# Side-chain replacements in a minibinder against a TniQ family protein

The target was a TniQ family protein from Cohnella cholangitidis, possibly a single domain of it.

Target sequence: MKEMVTVMWPIQPIQQEKESFYSYICRISELNHCDLKANYKLLGVRYRQNNPNPIYLDERDTIRFINLTVNSRVNDWLFLERGSGNTDCFLFGQKFPRYLLSKKVKVCPLCMRDHNTFNSEWQFTHITTCIEHQCLLQDSCPSCNGLFSWSEELLHKCTVCHMQWKDICRYIEKFNKVEKLDVHKLLIYQLNKNNKLEKEQYPVEVLKLRYIDLVHVLSFFLG

Starting minibinder sequence: MLTKEEWEEVLRENKVDDKKLMKGFEDTVKYGNPTRQQERQLRYDLLDKSFELLVRKIRERHQ

All structures and binding effects described here were predicted by computation, and none was measured.

## Y44T and S50M

As a variant of the starting design, the Y44T/S50M mutant was predicted to bind the target about equally well. The starting design could not be placed reliably on the target, so it offered no contacts for comparison. In the mutant's second helix, Thr44 hydrogen-bonded to target Thr128 and lay against Leu136 and His184, while Met50 met target Phe220. These contacts brought no clear gain, and the starting design remained the parent sequence.

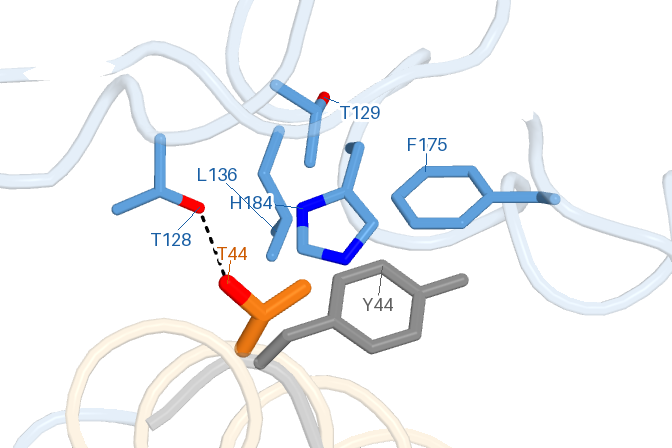
Y44T is shown with target Thr128, Thr129, Leu136, Phe175 and His184, with the old side chain gray, the new one orange and target residues blue. Dashes in these pictures mark polar contacts in a single prediction; only those that persist from model to model count as bonds in the text.

## Q37W and R59P

Swapping in Q37W and R59P left the binder with weaker predicted binding. Both positions lay in helix 2, and the mutant's placement was as uncertain as its parent's. Proline lacks the backbone NH needed within a helix and may have frayed this one, but its effect could not be separated from the bulky tryptophan's. Neither was kept.

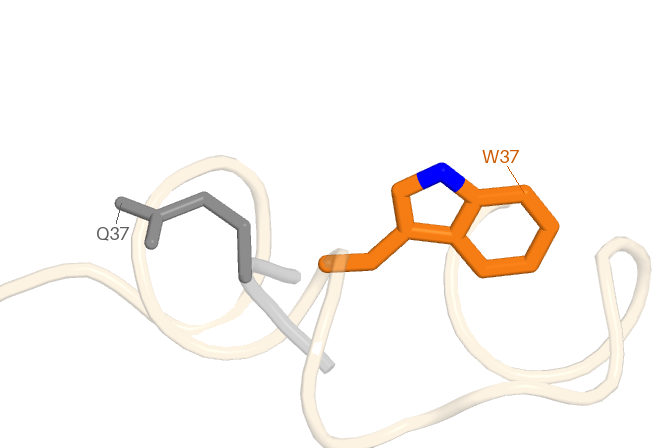
Q37W is shown with the old binder laid onto the new pose and no target residue close enough to draw.

## Q37L and L46Q

The model's output for Q37L with L46Q was impaired binding. The pair removed a polar side chain at one point on helix 2 and introduced one at another. With no dependable complex before or after, contacts could not explain the decline, and the parent sequence stood.

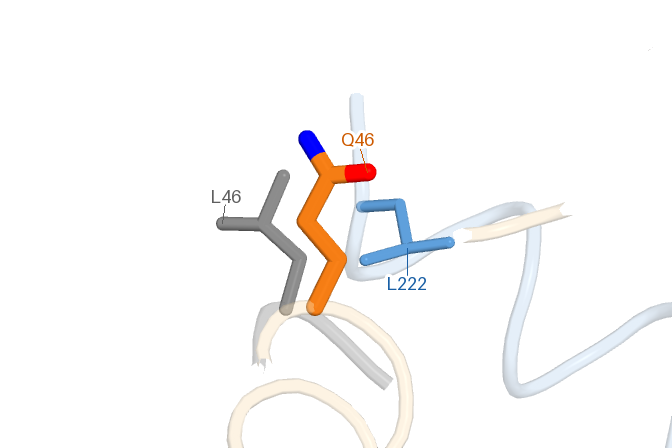
L46Q is shown with target Leu222.

## V10R and H62N

The V10R/H62N mutant was predicted to be about as effective a binder as the parent sequence. It added a positive charge to helix 1 and a small amide near the end of helix 2. Its position on the target remained unresolved, and it was not carried forward.

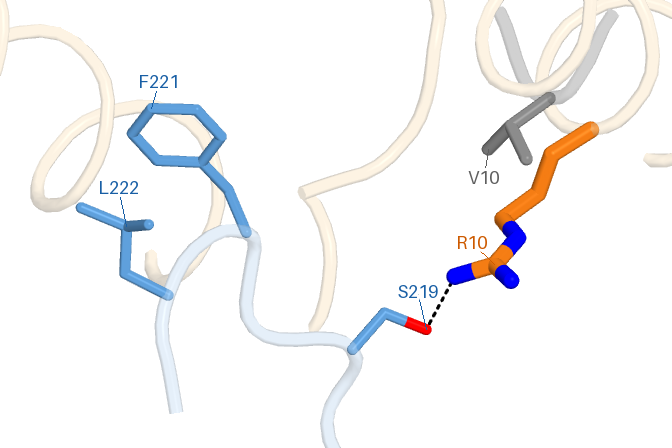
V10R is shown with target Ser219, Phe221 and Leu222.

## R40F and L47K

Introducing R40F and L47K made for a weaker binder in the prediction. Helix 2 traded a charge for an aromatic ring at one site and a hydrophobic side chain for a charge at the other. Without a trustworthy binding geometry, the loss could not be traced to either, and both were dropped.

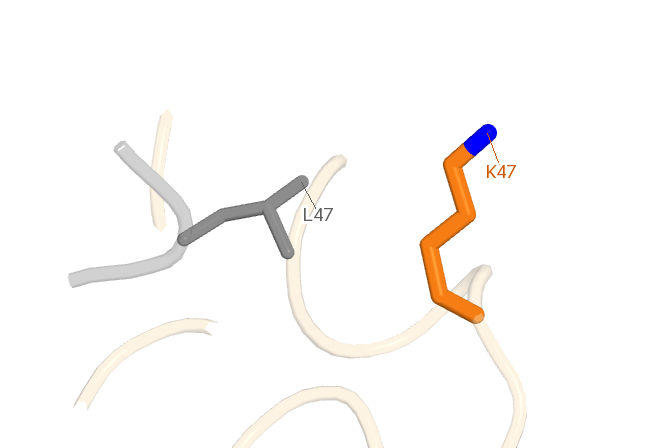
L47K is shown with the old binder laid onto the new pose and no target residue within drawing range.

## L46P and L54E

For L46P with L54E, modelled binding was impaired. Helix 2 lost two leucines, gaining a proline in its middle and an acid farther along. Either could have unsettled the fold, but the complex was too uncertain to tell. The parent sequence was unchanged.

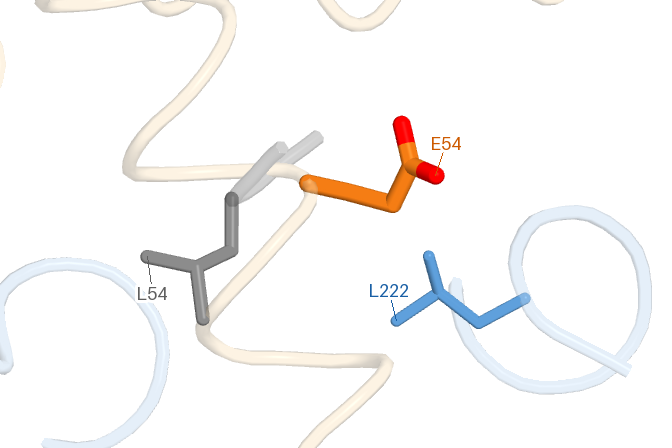
L54E is shown with target Leu222, the old binder laid onto the new pose.

## R36P

The R36P mutant was predicted to be a stronger binder than the parent sequence. Where the Arg36 design had lacked a settled position, this one docked, with Pro36 just grazing target Ser140 and Asn145. So light a contact seemed unlikely to account for the gain. Position 36 lay at the start of helix 2, where proline is well tolerated and may have steadied the backbone. This mutant became the parent sequence.

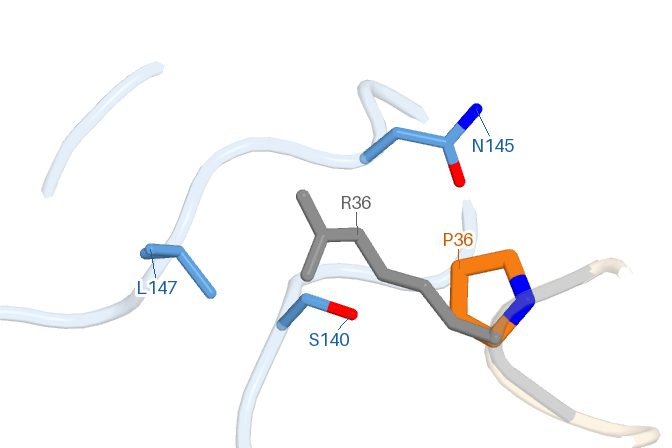
R36P is shown with target Ser140, Asn145 and Leu147.

## L46P

Swapping in L46P alone left the binder far weaker in the prediction. Leu46 had made no consistent contact with the target, yet the mutant no longer docked reliably. The likely cause was structural: proline in the middle of helix 2 would interrupt its backbone hydrogen bonds. Leu46 was retained.

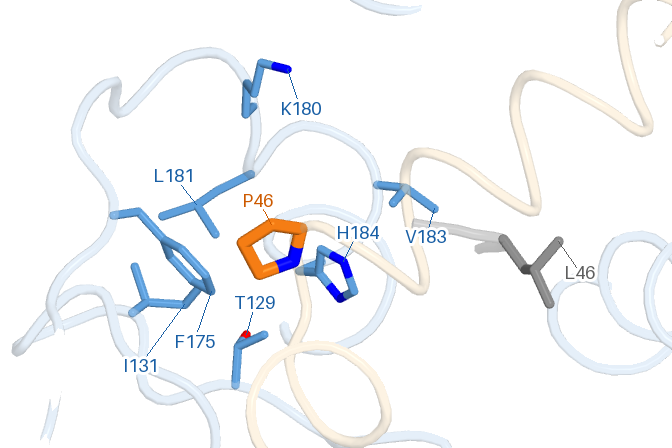
L46P is shown laid onto the earlier design's pose, with target residues including Thr129, Phe175, Val183 and His184.

## P36G and S50V

Model output for P36G with S50V showed severely impaired binding. In the parent sequence, Pro36 had brushed target Ser140 and Asn145, while Ser50 had rested on target Leu218 and hydrogen-bonded to its backbone. Glycine is far more flexible than proline, and valine has no hydroxyl to form that bond. Either could have contributed to the loss of a defined complex, and neither was kept.

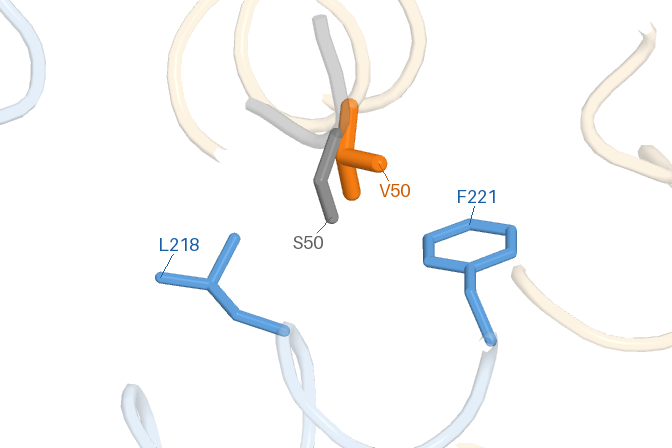
S50V is shown with target Leu218 and Phe221.

## P36A and L53P

The P36A/L53P mutant was predicted to be a far weaker binder than the parent sequence. Pro36 had touched target Ser140 and Asn145 only lightly, and Leu53 had no persistent target contact, but the mutant could not be placed with confidence. Moving proline from the start of helix 2 to its interior plausibly damaged the helix, although the two replacements were not tested apart. Both were discarded.

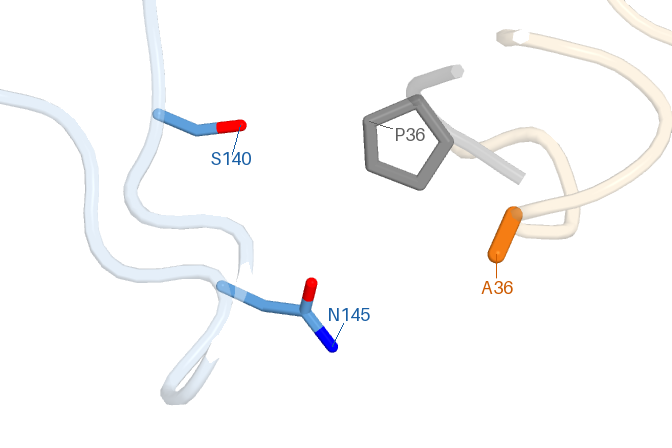
P36A is shown laid onto the earlier design's pose, with target Ser140 and Asn145.

## I58N

Putting in I58N left the binder with much weaker predicted binding. Ile58, late in helix 2, had nestled against target Pro203 and Glu205, and with asparagine the docking became uncertain. A proline ring and the methylenes of glutamate offer nonpolar surface, which a short polar amide would probably cover poorly. Ile58 stayed.

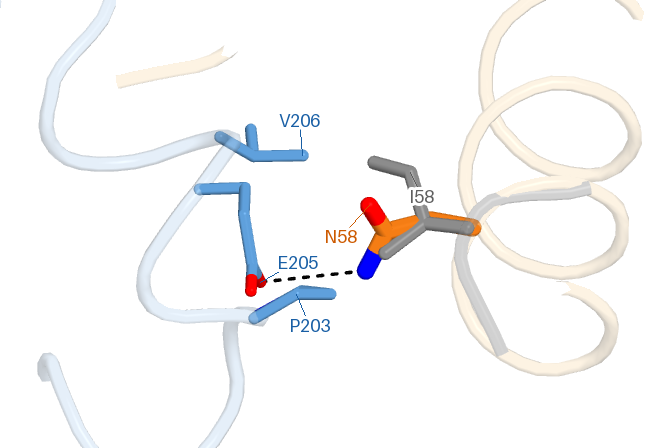
I58N is shown with target Pro203, Glu205 and Val206.

## L11F

For L11F, the model gave greatly improved binding. Leu11 in helix 1 had made no lasting target contact, whereas Phe11 lay against target His216 and Val217. The larger, flat side chain apparently reached a surface that leucine could not hold. Elsewhere, the backbone of binder Leu2 gained a hydrogen bond to target Glu205, and binder Leu47 met target Leu187 and Phe220, suggesting better seating overall. The mutant, carrying R36P and L11F, became the parent sequence.

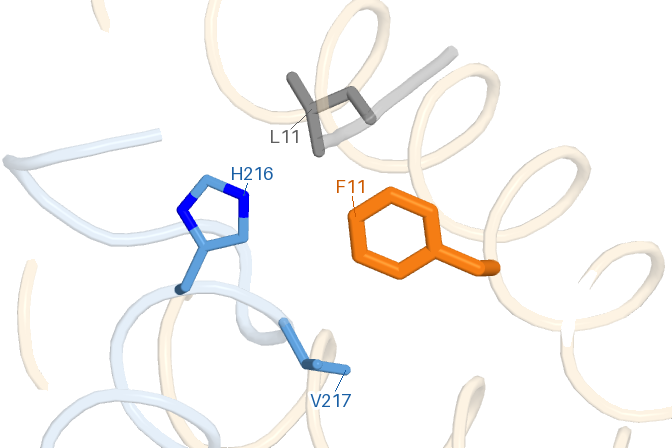
L11F is shown with target His216 and Val217, the old binder laid onto the new pose.

## L21I and R43Q

Against this parent sequence, the L21I/R43Q mutant was predicted to be a far weaker binder. Leu21 in helix 1 had skimmed target Ser219, while Ile21 held no contact. Arg43 in helix 2 had leaned on target Phe221, while the shorter Gln43 only brushed target Thr128.

The binder shifted, and its Leu46, Ser50 and Leu54 found target Leu222, Phe221 and Val206, respectively. However, binder Leu2 and Asn14 lost their hydrogen bonds to target Glu205 and Val217, and binder Trp7 left target Leu209. Losing that grip around helix 1 may have outweighed the gains, though neither replacement could be singled out. The mutant was set aside.

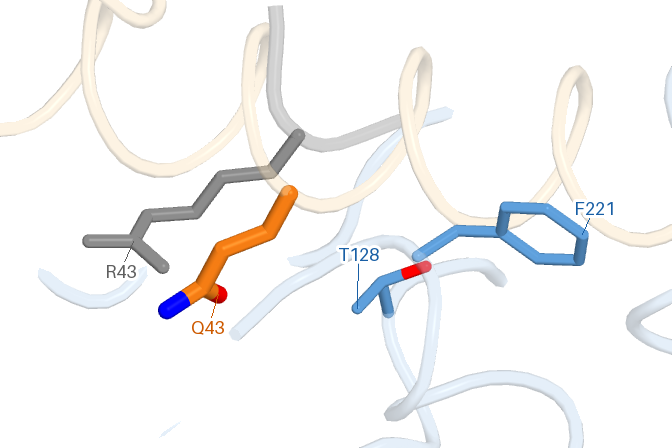
R43Q is shown with target Thr128 and Phe221.

## K15R and M22Y

Swapping in K15R and M22Y, both in helix 1, left predicted binding about the same. Neither lysine nor arginine at position 15 engaged the target steadily, and position 22 exchanged a faint contact with target Ser219 for one with Phe220. Binder Gln37 gained a hydrogen bond to target Gln138 and binder Phe51 reached target Asp182, while binder Leu47 lost target His184, Leu187 and Phe220. These changes seemed to cancel, and the parent sequence stood.

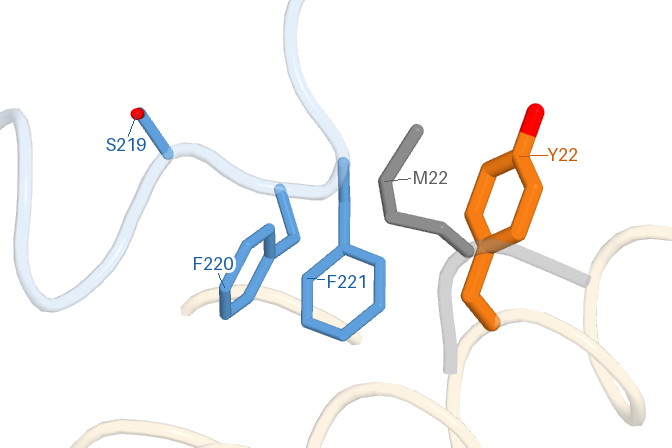
M22Y is shown with target Ser219, Phe220 and Phe221.

## L54F

The computed result for L54F was severely impaired binding. Leu54 in helix 2 had sat against target Val217, and Phe54 touched Val206 and Leu209 as well. Meanwhile, binder Trp7 lost that same Leu209, binder Leu2 lost its hydrogen bond to target Glu205, and binder Asp18 came off target Ser219. The ring probably crowded helix 1 out of place, so its extra contacts came at a cost. Leu54 was retained.

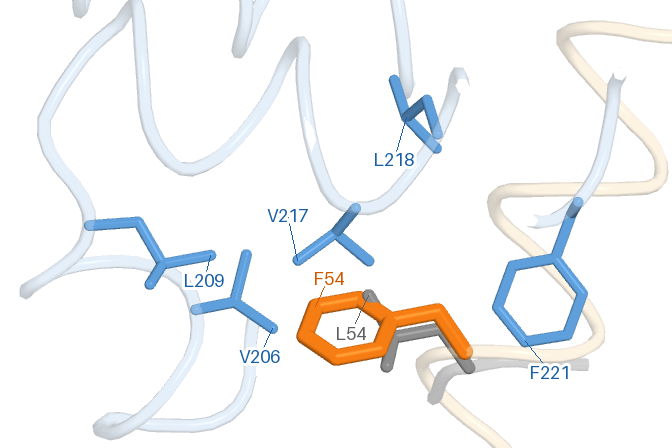
L54F is shown with target Val206, Leu209, Val217, Leu218 and Phe221.

## V16E

The V16E mutant was predicted to bind about as well as the parent sequence. Neither side chain at this helix 1 position held a target contact, which probably explained the tolerance for a charge. Some contacts rearranged: binder Asp18 and Met22 reached target Phe220, for example, while binder Trp7 left target Leu209. The replacement was not carried forward.

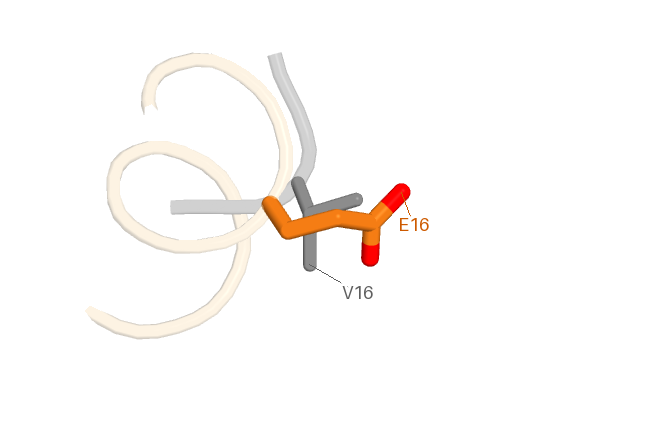
V16E is shown with no target residue near enough to draw.

## K15R and D18A

Introducing K15R and D18A made the binder far stronger in the prediction. Lys15 had lacked a steady partner, whereas Arg15 hydrogen-bonded to the backbone of target His216. Ala18 stayed against target Ser219 but gave up the hydrogen bond that Asp18 had made to its backbone. Binder Leu47 also lost target Val183, Leu187 and Leu218.

Arg15 had made no such bond alongside M22Y, so arginine was not sufficient in every setting. A small, uncharged, helix-favoring alanine may have let helix 1 settle and Arg15 engage, but D18A was never tested alone. Both entered the parent sequence.

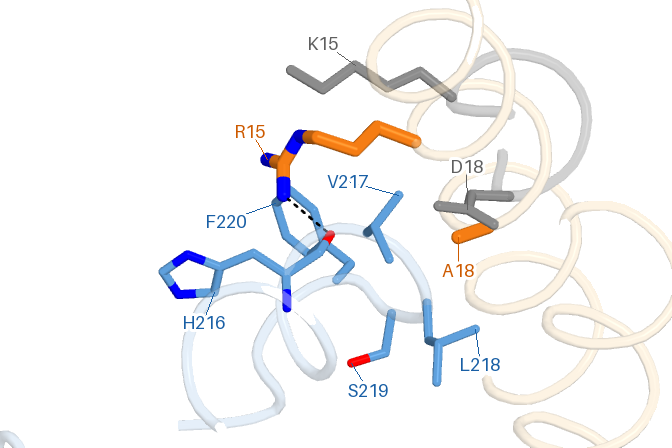
D18A and K15R are shown with target His216, Val217, Leu218, Ser219 and Phe220.

## R40Y

Model output for R40Y indicated greatly impaired binding. Arg40 in helix 2 had formed a salt bridge with target Asp139 and hydrogen bonds to Gln138 and Ser140. Tyr40 instead lay against target Lys106, Thr128, Leu136, Leu137 and Asp139, without those polar bonds. Binder Pro36 and Gln37 picked up target Ser140, but binder Phe11 and Arg15 both lost target His216. The loop appeared to favor a positive hydrogen-bond donor over a ring, and Arg40 was kept.

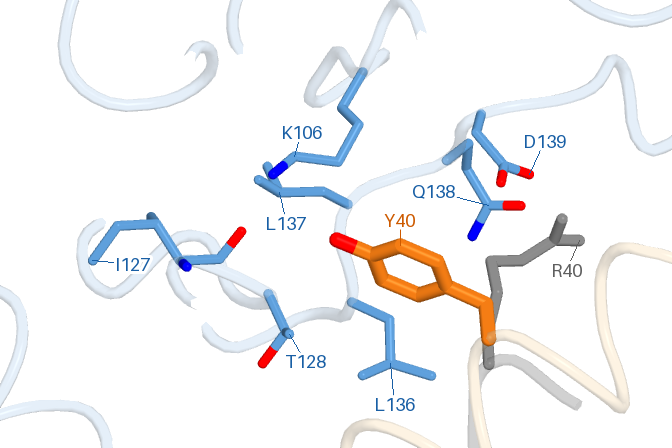
R40Y is shown with target residues including Lys106, Thr128, Leu136, Gln138 and Asp139.

## L11F, K15R, D18A and R36P combined

The best design carried these four replacements. It was predicted to bind far better than the starting design, with a confidently modelled interface.

Final sequence: MLTKEEWEEVFRENRVDAKKLMKGFEDTVKYGNPTPQQERQLRYDLLDKSFELLVRKIRERHQ

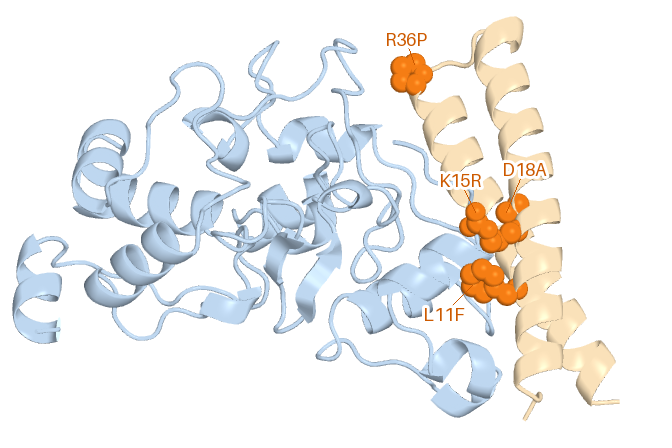
The final complex is shown with the target pale blue, the binder pale orange and the side chains that differ from the start as orange spheres.

## What the predictions favored against this target

The predictions favored a binder whose first helix followed target His216 to Phe220. That meant an aromatic ring at binder position 11 over target His216 and Val217, and hydrogen-bond donors at binder 14 and 15 for the target backbone. Arginine at 15 was favored together with alanine at 18. Nearer the binder's N-terminus, Trp7 covered target Leu209 and the Leu2 backbone bonded to target Glu205.

On binder helix 2, the preferred design had arginine at 40 for target Gln138, Asp139 and Ser140, leucine at 54 for target Val206 and Val217, and a hydrophobic side chain at 58 for target Pro203. Binder Tyr44 lay among target Leu136, Phe175 and His184, Ser50 bonded to the target Leu218 backbone, and Phe51 filled a hydrophobic patch including target Val183, Leu186 and Tyr202, although none of these three was varied alone.

Proline was favored at the start of helix 2, at binder position 36. The changes to avoid were proline inside that helix, a short polar residue at 58, and the aromatic replacements at 40 and 54, which touched more of the target locally while helix 1 lost contacts.